Binding a riboflavin biosynthesis protein from Bacillales with a helical minibinder

Target sequence: MLVKYKSAFKKIAMGLLSYMPDLKDIKTLTETIHRYEEDEKSKLYLWKKDDDFVGVIGFTEQADGTRLLEHVCVNPSFRSEGIGVKMVCTLEDRLDAKFIGNESTEPFLNNCQSHRTNLET

Starting binder sequence: SPVLDAEFIRMLMELQRLQQSGPGEEFERFRRRFNRFLRSDYREANRIVEEALANEDLDDEDD

The site centred on a target helix that presented Phe9, Lys11, Ile12, Met14, Gly15, Ser18 and Tyr19. The first helix of the 63-residue binder lay along it and reached the target's Ile26 and the loop around Lys24. The binder's second helix continued toward the target's strand residues Met1, Val3, Lys48 and Phe53.

All structures and binding effects here came from computation, not measurement. Each variant was built from, and compared with, the best design so far, called the reference.

1. D41N removed the charge from binder Asp41, which rested against the target's Ile12. With D41N in place, predicted binding was about the same as for the reference, the starting design. Asn41 kept the Ile12 contact, and elsewhere one salt bridge formed while another broke. Asparagine and aspartate are similar in shape, so the charge probably mattered little here.

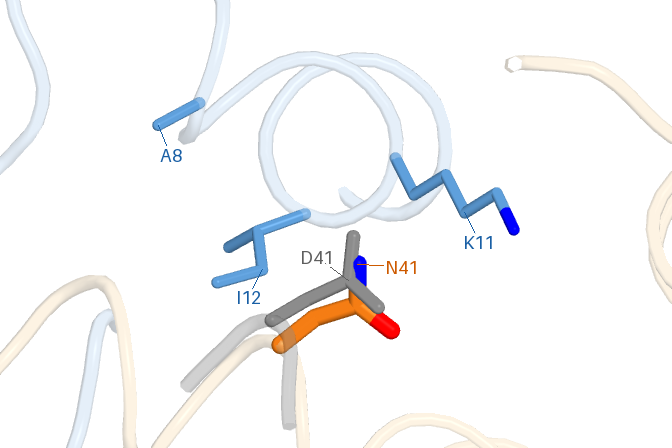
D41N beside target Ala8, Lys11 and Ile12, with the old side chain gray, the new one orange and target residues blue, as in all close-ups. In every panel, a dashed line is a polar contact in that particular model; only those that persist from model to model count as bonds in the text.

2. Q16H, F34Y and L38S came together. Binder Gln16 hydrogen-bonded to the target backbone at Ser18, Leu23 and Lys24, while binder Phe34 covered target Gly15 and binder Leu38 leaned on target Lys11. The predicted call was far worse. The variant could not be placed reliably on the target, so its contacts were unknown. Making two nonpolar contacts more polar while disturbing backbone hydrogen bonds was a plausible cause, but no single substitution could be blamed.

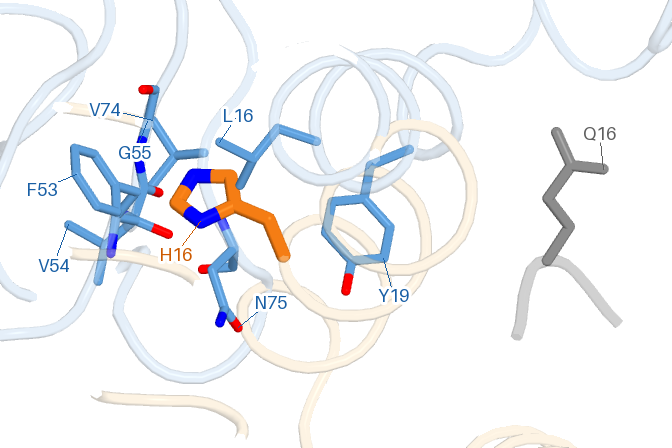
Q16H, with the variant laid onto the reference pose, near target Leu16, Tyr19, Phe53 and Asn75.

3. D59R reversed the charge of binder Asp59, which formed a salt bridge with the target's Arg94. The takeaway was that predicted binding held steady. Arg59 found no lasting partner on the target. The bridge was apparently dispensable, as exposed ion pairs near the end of a chain often are.

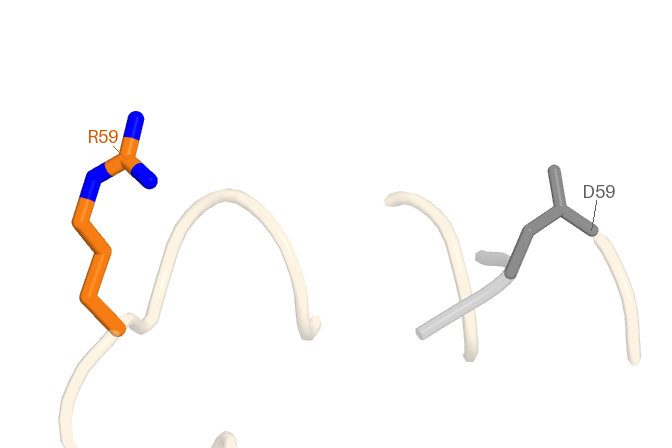
D59R, with the old binder laid onto the new pose and no target residue close enough to draw.

4. L4M replaced binder Leu4, a loop residue touching the target's Lys11 and Met14. Carrying L4M, the modelled complex appeared as stable as the reference. Met4 only grazed Lys11, which suggested that close packing by this part of the loop added little.

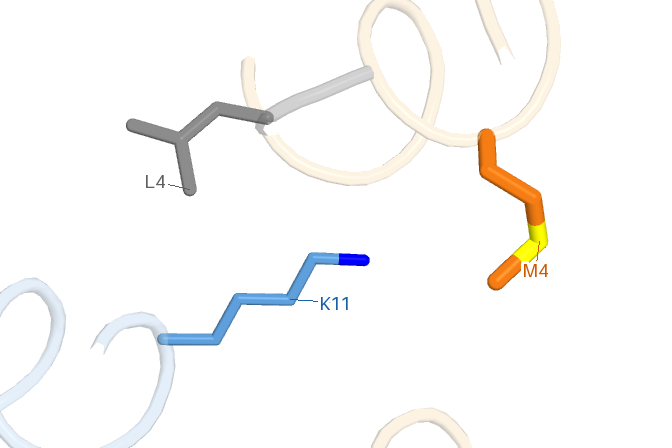
L4M beside target Lys11, with the old binder laid onto the new pose.

5. I48E put an acid in place of binder Ile48, which lay against the target's Lys6 and Phe9. This variant was predicted to underperform the reference. Glu48 made a salt bridge with Lys6 but gave up Phe9, and farther away binder Gln16 lost hydrogen bonds to the target backbone. An exposed ion pair probably could not repay the loss of nonpolar cover over an aromatic ring.

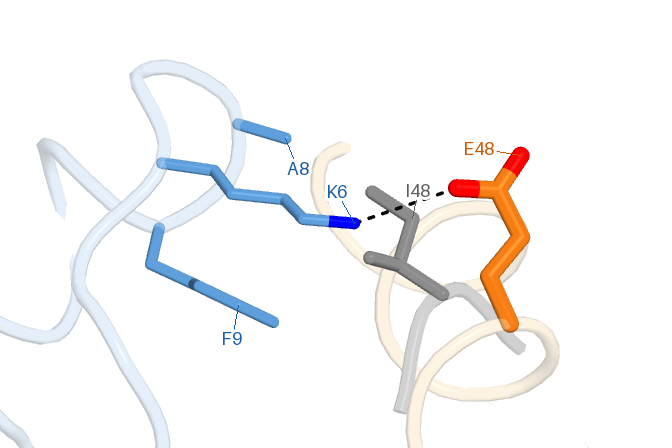
I48E with target Lys6, Ala8 and Phe9.

6. Y42V shrank binder Tyr42, which contacted the target's Ile12 and Phe53. With Y42V in place, predicted binding was stronger, and this variant became the reference. Val42 touched the same two residues, so its contacts alone did not explain the gain. A compact nonpolar side chain may have let the helices settle more comfortably. Elsewhere, binder Leu12 reached target Leu29 and binder Asp5 paired with target Lys11, though a few other contacts were lost.

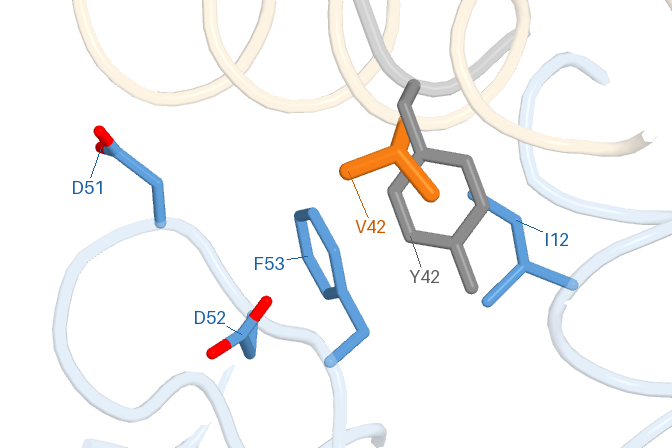
Y42V with target Ile12, Asp51, Asp52 and Phe53.

7. D5E, L15F and L38Y each enlarged a binder side chain. Asp5 formed a salt bridge with the target's Lys11, Leu15 met the target's Tyr19, and Leu38 also lay against Lys11. The computed verdict was far worse. No dependable binding arrangement emerged. Aromatic rings may have crowded spaces that suited leucine, although the three effects could not be separated.

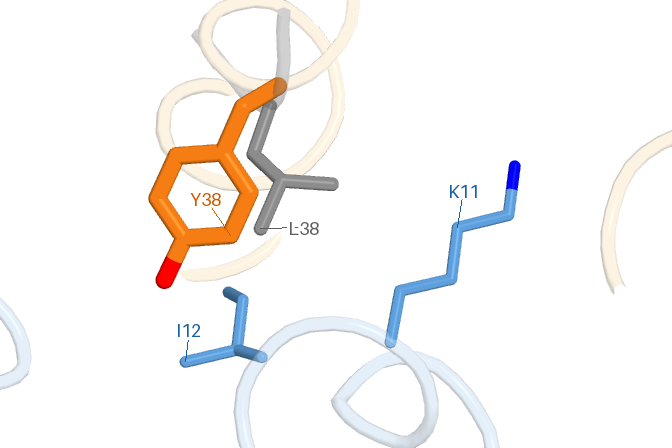
L38Y with target Lys11 and Ile12.

8. D5K, L38R and V49K added positive charge to the binder. Asp5 and Leu38 both engaged the target's Lys11, while Val49 nestled among the target's Val3, Lys48 and Phe53. Predicted binding deteriorated sharply, and the variant's position on the target was uncertain. Each new charge would have faced a target lysine, making repulsion a reasonable guess. Burying a lysine at binder position 49 could also have been costly.

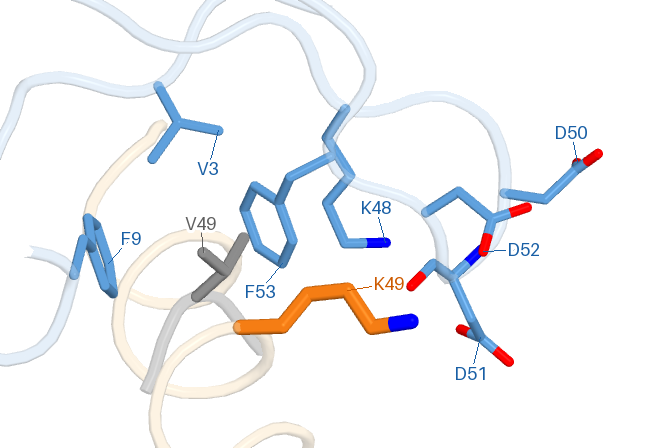
V49K, with the variant laid onto the reference pose, near target Val3, Phe9, Lys48 and Phe53.

9. L53I exchanged binder Leu53, which touched the target's Met1, for its isomer. Carrying L53I, the complex appeared as stable as the reference in the prediction. Ile53 kept the Met1 contact, so this edge of the site seemed indifferent to where the side chain branched.

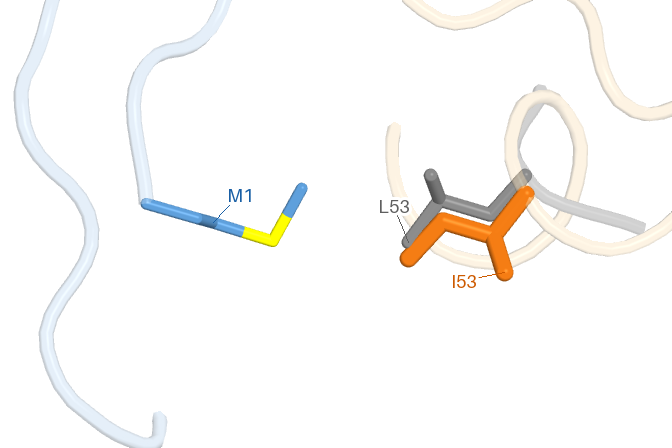
L53I with target Met1.

10. L12Y, L15V and Q20I altered the binder's first helix. Leu12 sat among the target's Met14, Ile26 and Leu29, Leu15 met the target's Tyr19, and Gln20 hydrogen-bonded to the backbone of the target's Lys24. This variant was predicted to fall far short of the reference. The binder shifted, and Tyr12 left Met14 while reaching target Ser18, Leu23 and Lys24. Neither Val15 nor Ile20 stayed in contact. The bulky tyrosine may have displaced the helix, but the other two lost interactions could have mattered as much.

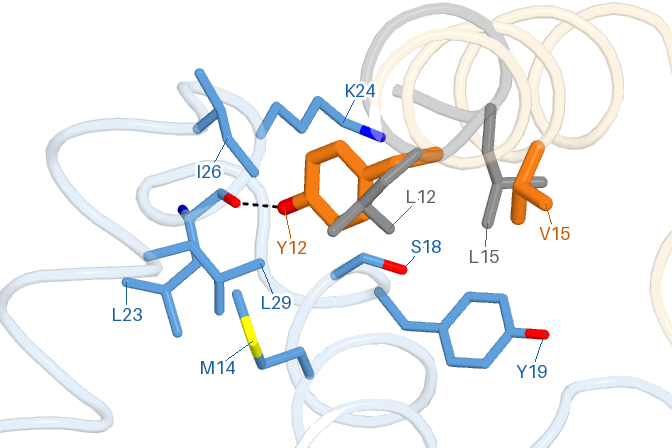
L12Y and L15V with target Met14, Ser18, Tyr19, Ile26 and Leu29.

11. M13S, Q16L and D60A came together. Binder Met13 touched the target's Ile26. Binder Gln16 lay against target Ser18 and Asp25 and hydrogen-bonded to the target backbone at Leu23 and Ile26, while binder Asp60 had no regular partner. With these substitutions in place, predicted binding was stronger, and the variant became the reference. Leu16 fitted against target Ser18, Lys24, Asp25, Ile26 and Leu29. Ser13 still touched Ile26, Ala60 stayed free, and the backbone of binder Ser1 gained a hydrogen bond to target Lys11. Nonpolar filling at position 16 was an appealing explanation, although that substitution was not tested alone.

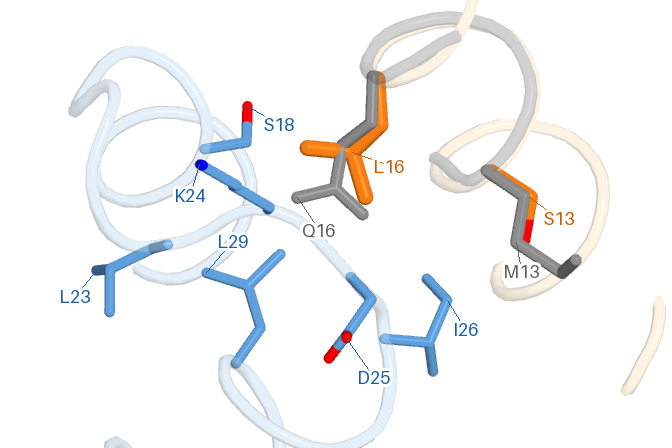
Q16L and M13S with target Ser18, Leu23, Lys24, Asp25, Ile26 and Leu29.

12. E50A trimmed binder Glu50, which only brushed the target's Lys48. The predicted call was no difference. Ala50 made no persistent contact. Opposite charges that hardly met had evidently contributed little.

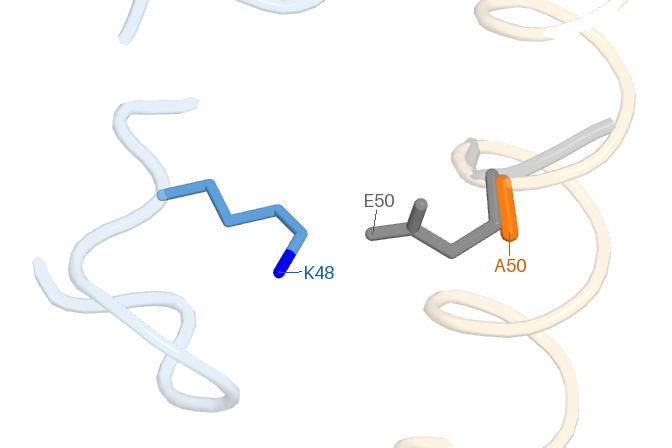
E50A with target Lys48.

13. E28T replaced binder Glu28, which had no consistent target contact in this reference. The takeaway was that computed binding held steady. Thr28 also stayed clear of the target, as expected for a position facing mostly solvent.

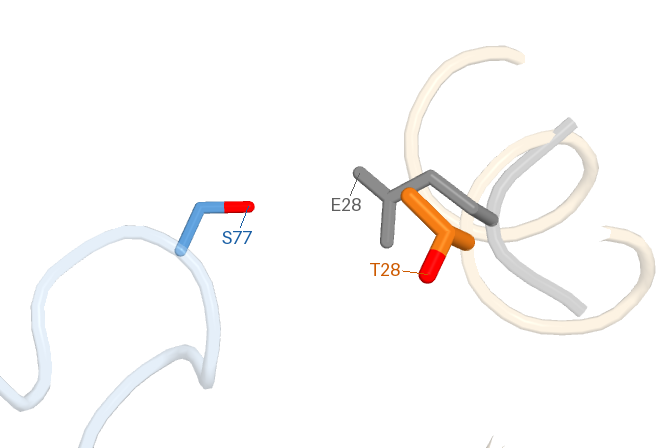
E28T near target Ser77.

14. D5K, F8E and R31L changed three kinds of contact. Binder Asp5 now only grazed target Lys11, and binder Phe8 lay against target Lys11 and Met14. Binder Arg31 rested on target Tyr19 and Pro76 and hydrogen-bonded to target Asn75 and Ser77. Carrying all three, the modelled complex appeared as stable as the reference. Lys5 had no partner, Glu8 formed a salt bridge with Lys11, and Leu31 kept only a faint touch on Tyr19. The binder's N-terminus also moved its hydrogen bonds from target Lys11 to Lys10 and Glu37. Gains may have offset losses. The tolerance of D5K here suggested that it was not the main problem in variant 8.

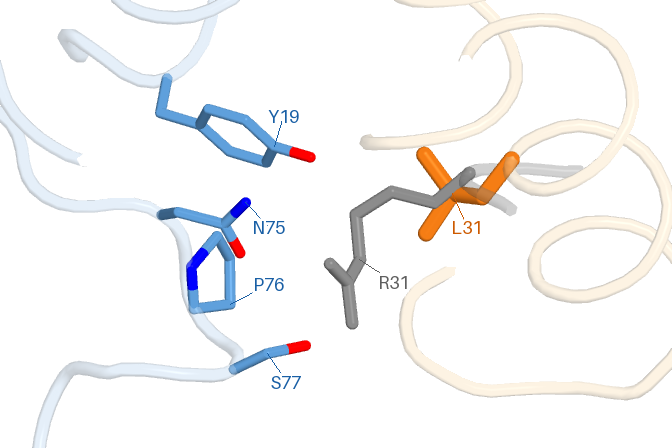
R31L with target Tyr19, Asn75, Pro76 and Ser77.

15. E28R reversed the charge of binder Glu28, still without a regular target partner. This variant was predicted to match the reference. Arg28 found no partner either, and binder Arg31 lost its hydrogen bond to target Asn75 at no apparent cost. Position 28 had now accepted acidic, neutral and basic side chains.

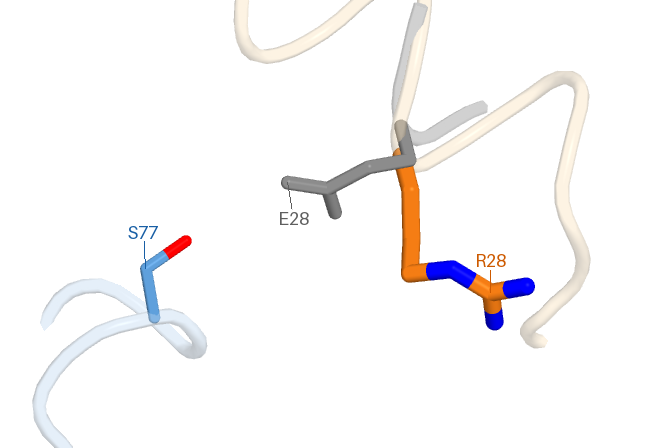
E28R near target Ser77.

16. L16I reshaped binder Leu16, which contacted the target's Ser18, Lys24, Asp25, Ile26 and Leu29. With L16I in place, predicted binding was about the same as for the reference. Ile16 kept all of these except Ile26, and the binder's C-terminal end picked up polar contacts, including salt bridges to target Lys4 and Arg94. The pocket seemed to accept either branched nonpolar side chain.

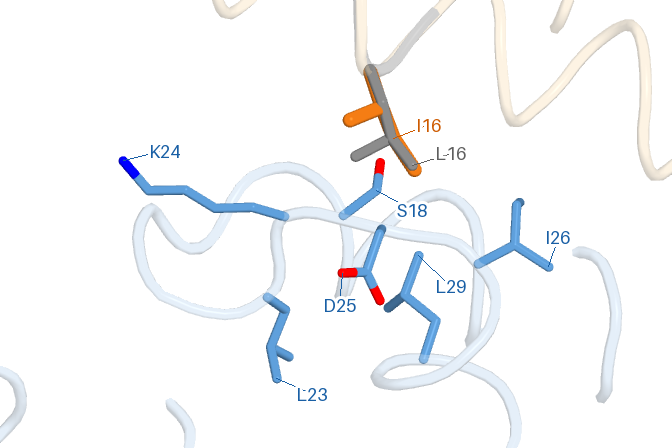
L16I with target Ser18, Leu23, Lys24, Asp25, Ile26 and Leu29.

17. V3E, L16Q and Q19R were combined. The backbone of binder Val3 hydrogen-bonded to target Lys11, and binder Leu16 filled the pocket by target Ile26 and Leu29. Binder Gln19 hydrogen-bonded to the backbone of target Ser18 and touched target Tyr19. The computed verdict was worse. Glu3 paired with target Lys10, while the N-terminal hydrogen bonds to Lys11 disappeared. Gln16 bonded to the backbone of target Leu23 but no longer reached Ile26 or Leu29, and Arg19 added a bond to the backbone of target Met20. Lost nonpolar packing was a likely contributor, though the rearranged N-terminus could also have been responsible.

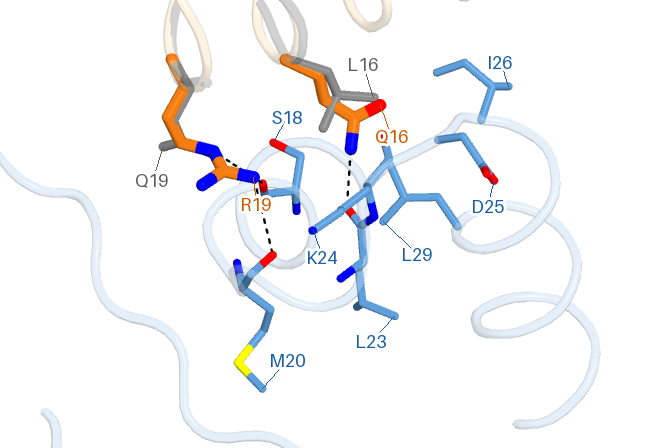
L16Q and Q19R with target Ser18, Met20, Leu23, Ile26 and Leu29.

18. L16E, D41P and N46D affected both binder helices. Leu16 occupied the pocket by target Ile26 and Leu29, and Asp41 touched target Ile12. Asn46 hydrogen-bonded to target Lys48 and the backbone of target Asp51, and also touched target Phe53. Predicted binding deteriorated greatly, and no trustworthy complex was obtained. Each substitution posed a possible problem: a charge in a partly nonpolar pocket, a proline within a helix, and an acid beside the target's Asp51.

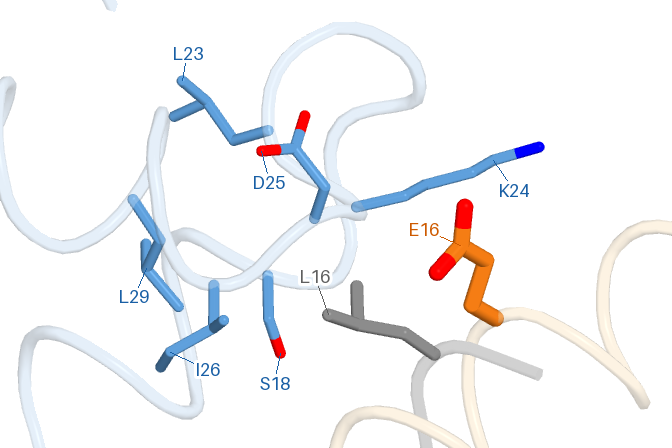
L16E with target Ser18, Leu23, Lys24, Asp25, Ile26 and Leu29.

19. Q19R alone replaced binder Gln19, which bonded to the backbone of target Ser18 and lay against target Tyr19. Carrying Q19R, the modelled complex appeared as stable as the reference. Arg19 bonded to the target backbone at both Ser18 and Met20 but lost the Tyr19 contact, apparently an even trade. This pointed to V3E, L16Q or both as the source of the decline in variant 17.

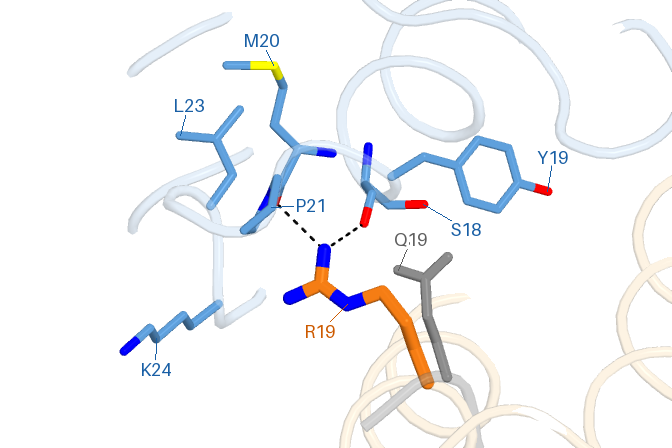
Q19R with target Ser18, Tyr19, Met20, Pro21, Leu23 and Lys24.

The best design overall was variant 11, which carried Y42V from variant 6 together with M13S, Q16L and D60A. It was predicted to bind far better than the starting design, and its interface was modelled with confidence.

Final binder sequence: SPVLDAEFIRMLSELLRLQQSGPGEEFERFRRRFNRFLRSDVREANRIVEEALANEDLDAEDD

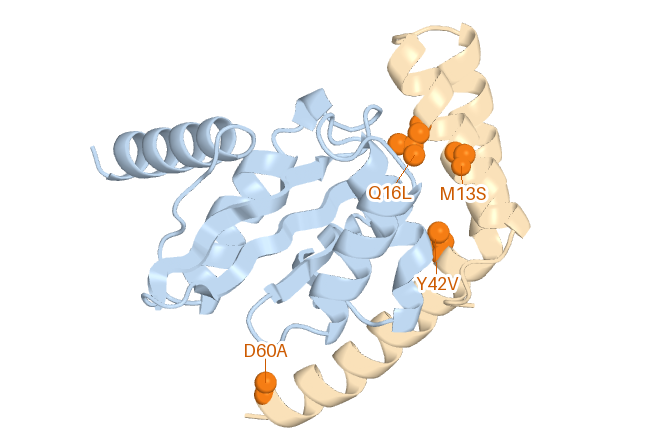
The whole final complex, with the target pale blue, the binder pale orange and side chains that differ from the start shown as orange spheres.

For this target, the predictions favored modestly sized nonpolar side chains along both binder helices. On the first helix, they favored leucine or isoleucine at position 16, in the pocket between target Ser18 and Leu29. Binder Leu12 covered target Met14, Ile26 and Leu29, and binder Leu15 met target Tyr19. On the second helix, they favored valine over tyrosine at 42, against target Ile12 and Phe53, and isoleucine over glutamate at 48, against target Phe9. Binder Phe34, Leu38, Asn46 and Val49 completed this face, with Asn46 supplying hydrogen bonds. Only positions 42 and 48 changed predicted binding through single substitutions, so the other preferences were less certain.

The rim was more forgiving. Single substitutions at binder positions 4, 19, 28, 41, 50, 53 and 59 left predicted binding about the same, and extra salt bridges or hydrogen bonds brought no dependable gain. The predictions argued against trading nonpolar packing for charge at 48. On the weaker evidence of combined substitutions, they also argued against larger aromatic residues at 12, 15 and 38, polar residues at 16, positive charges at 38 and 49 facing the target's lysines, an acid at 46, and proline within a helix.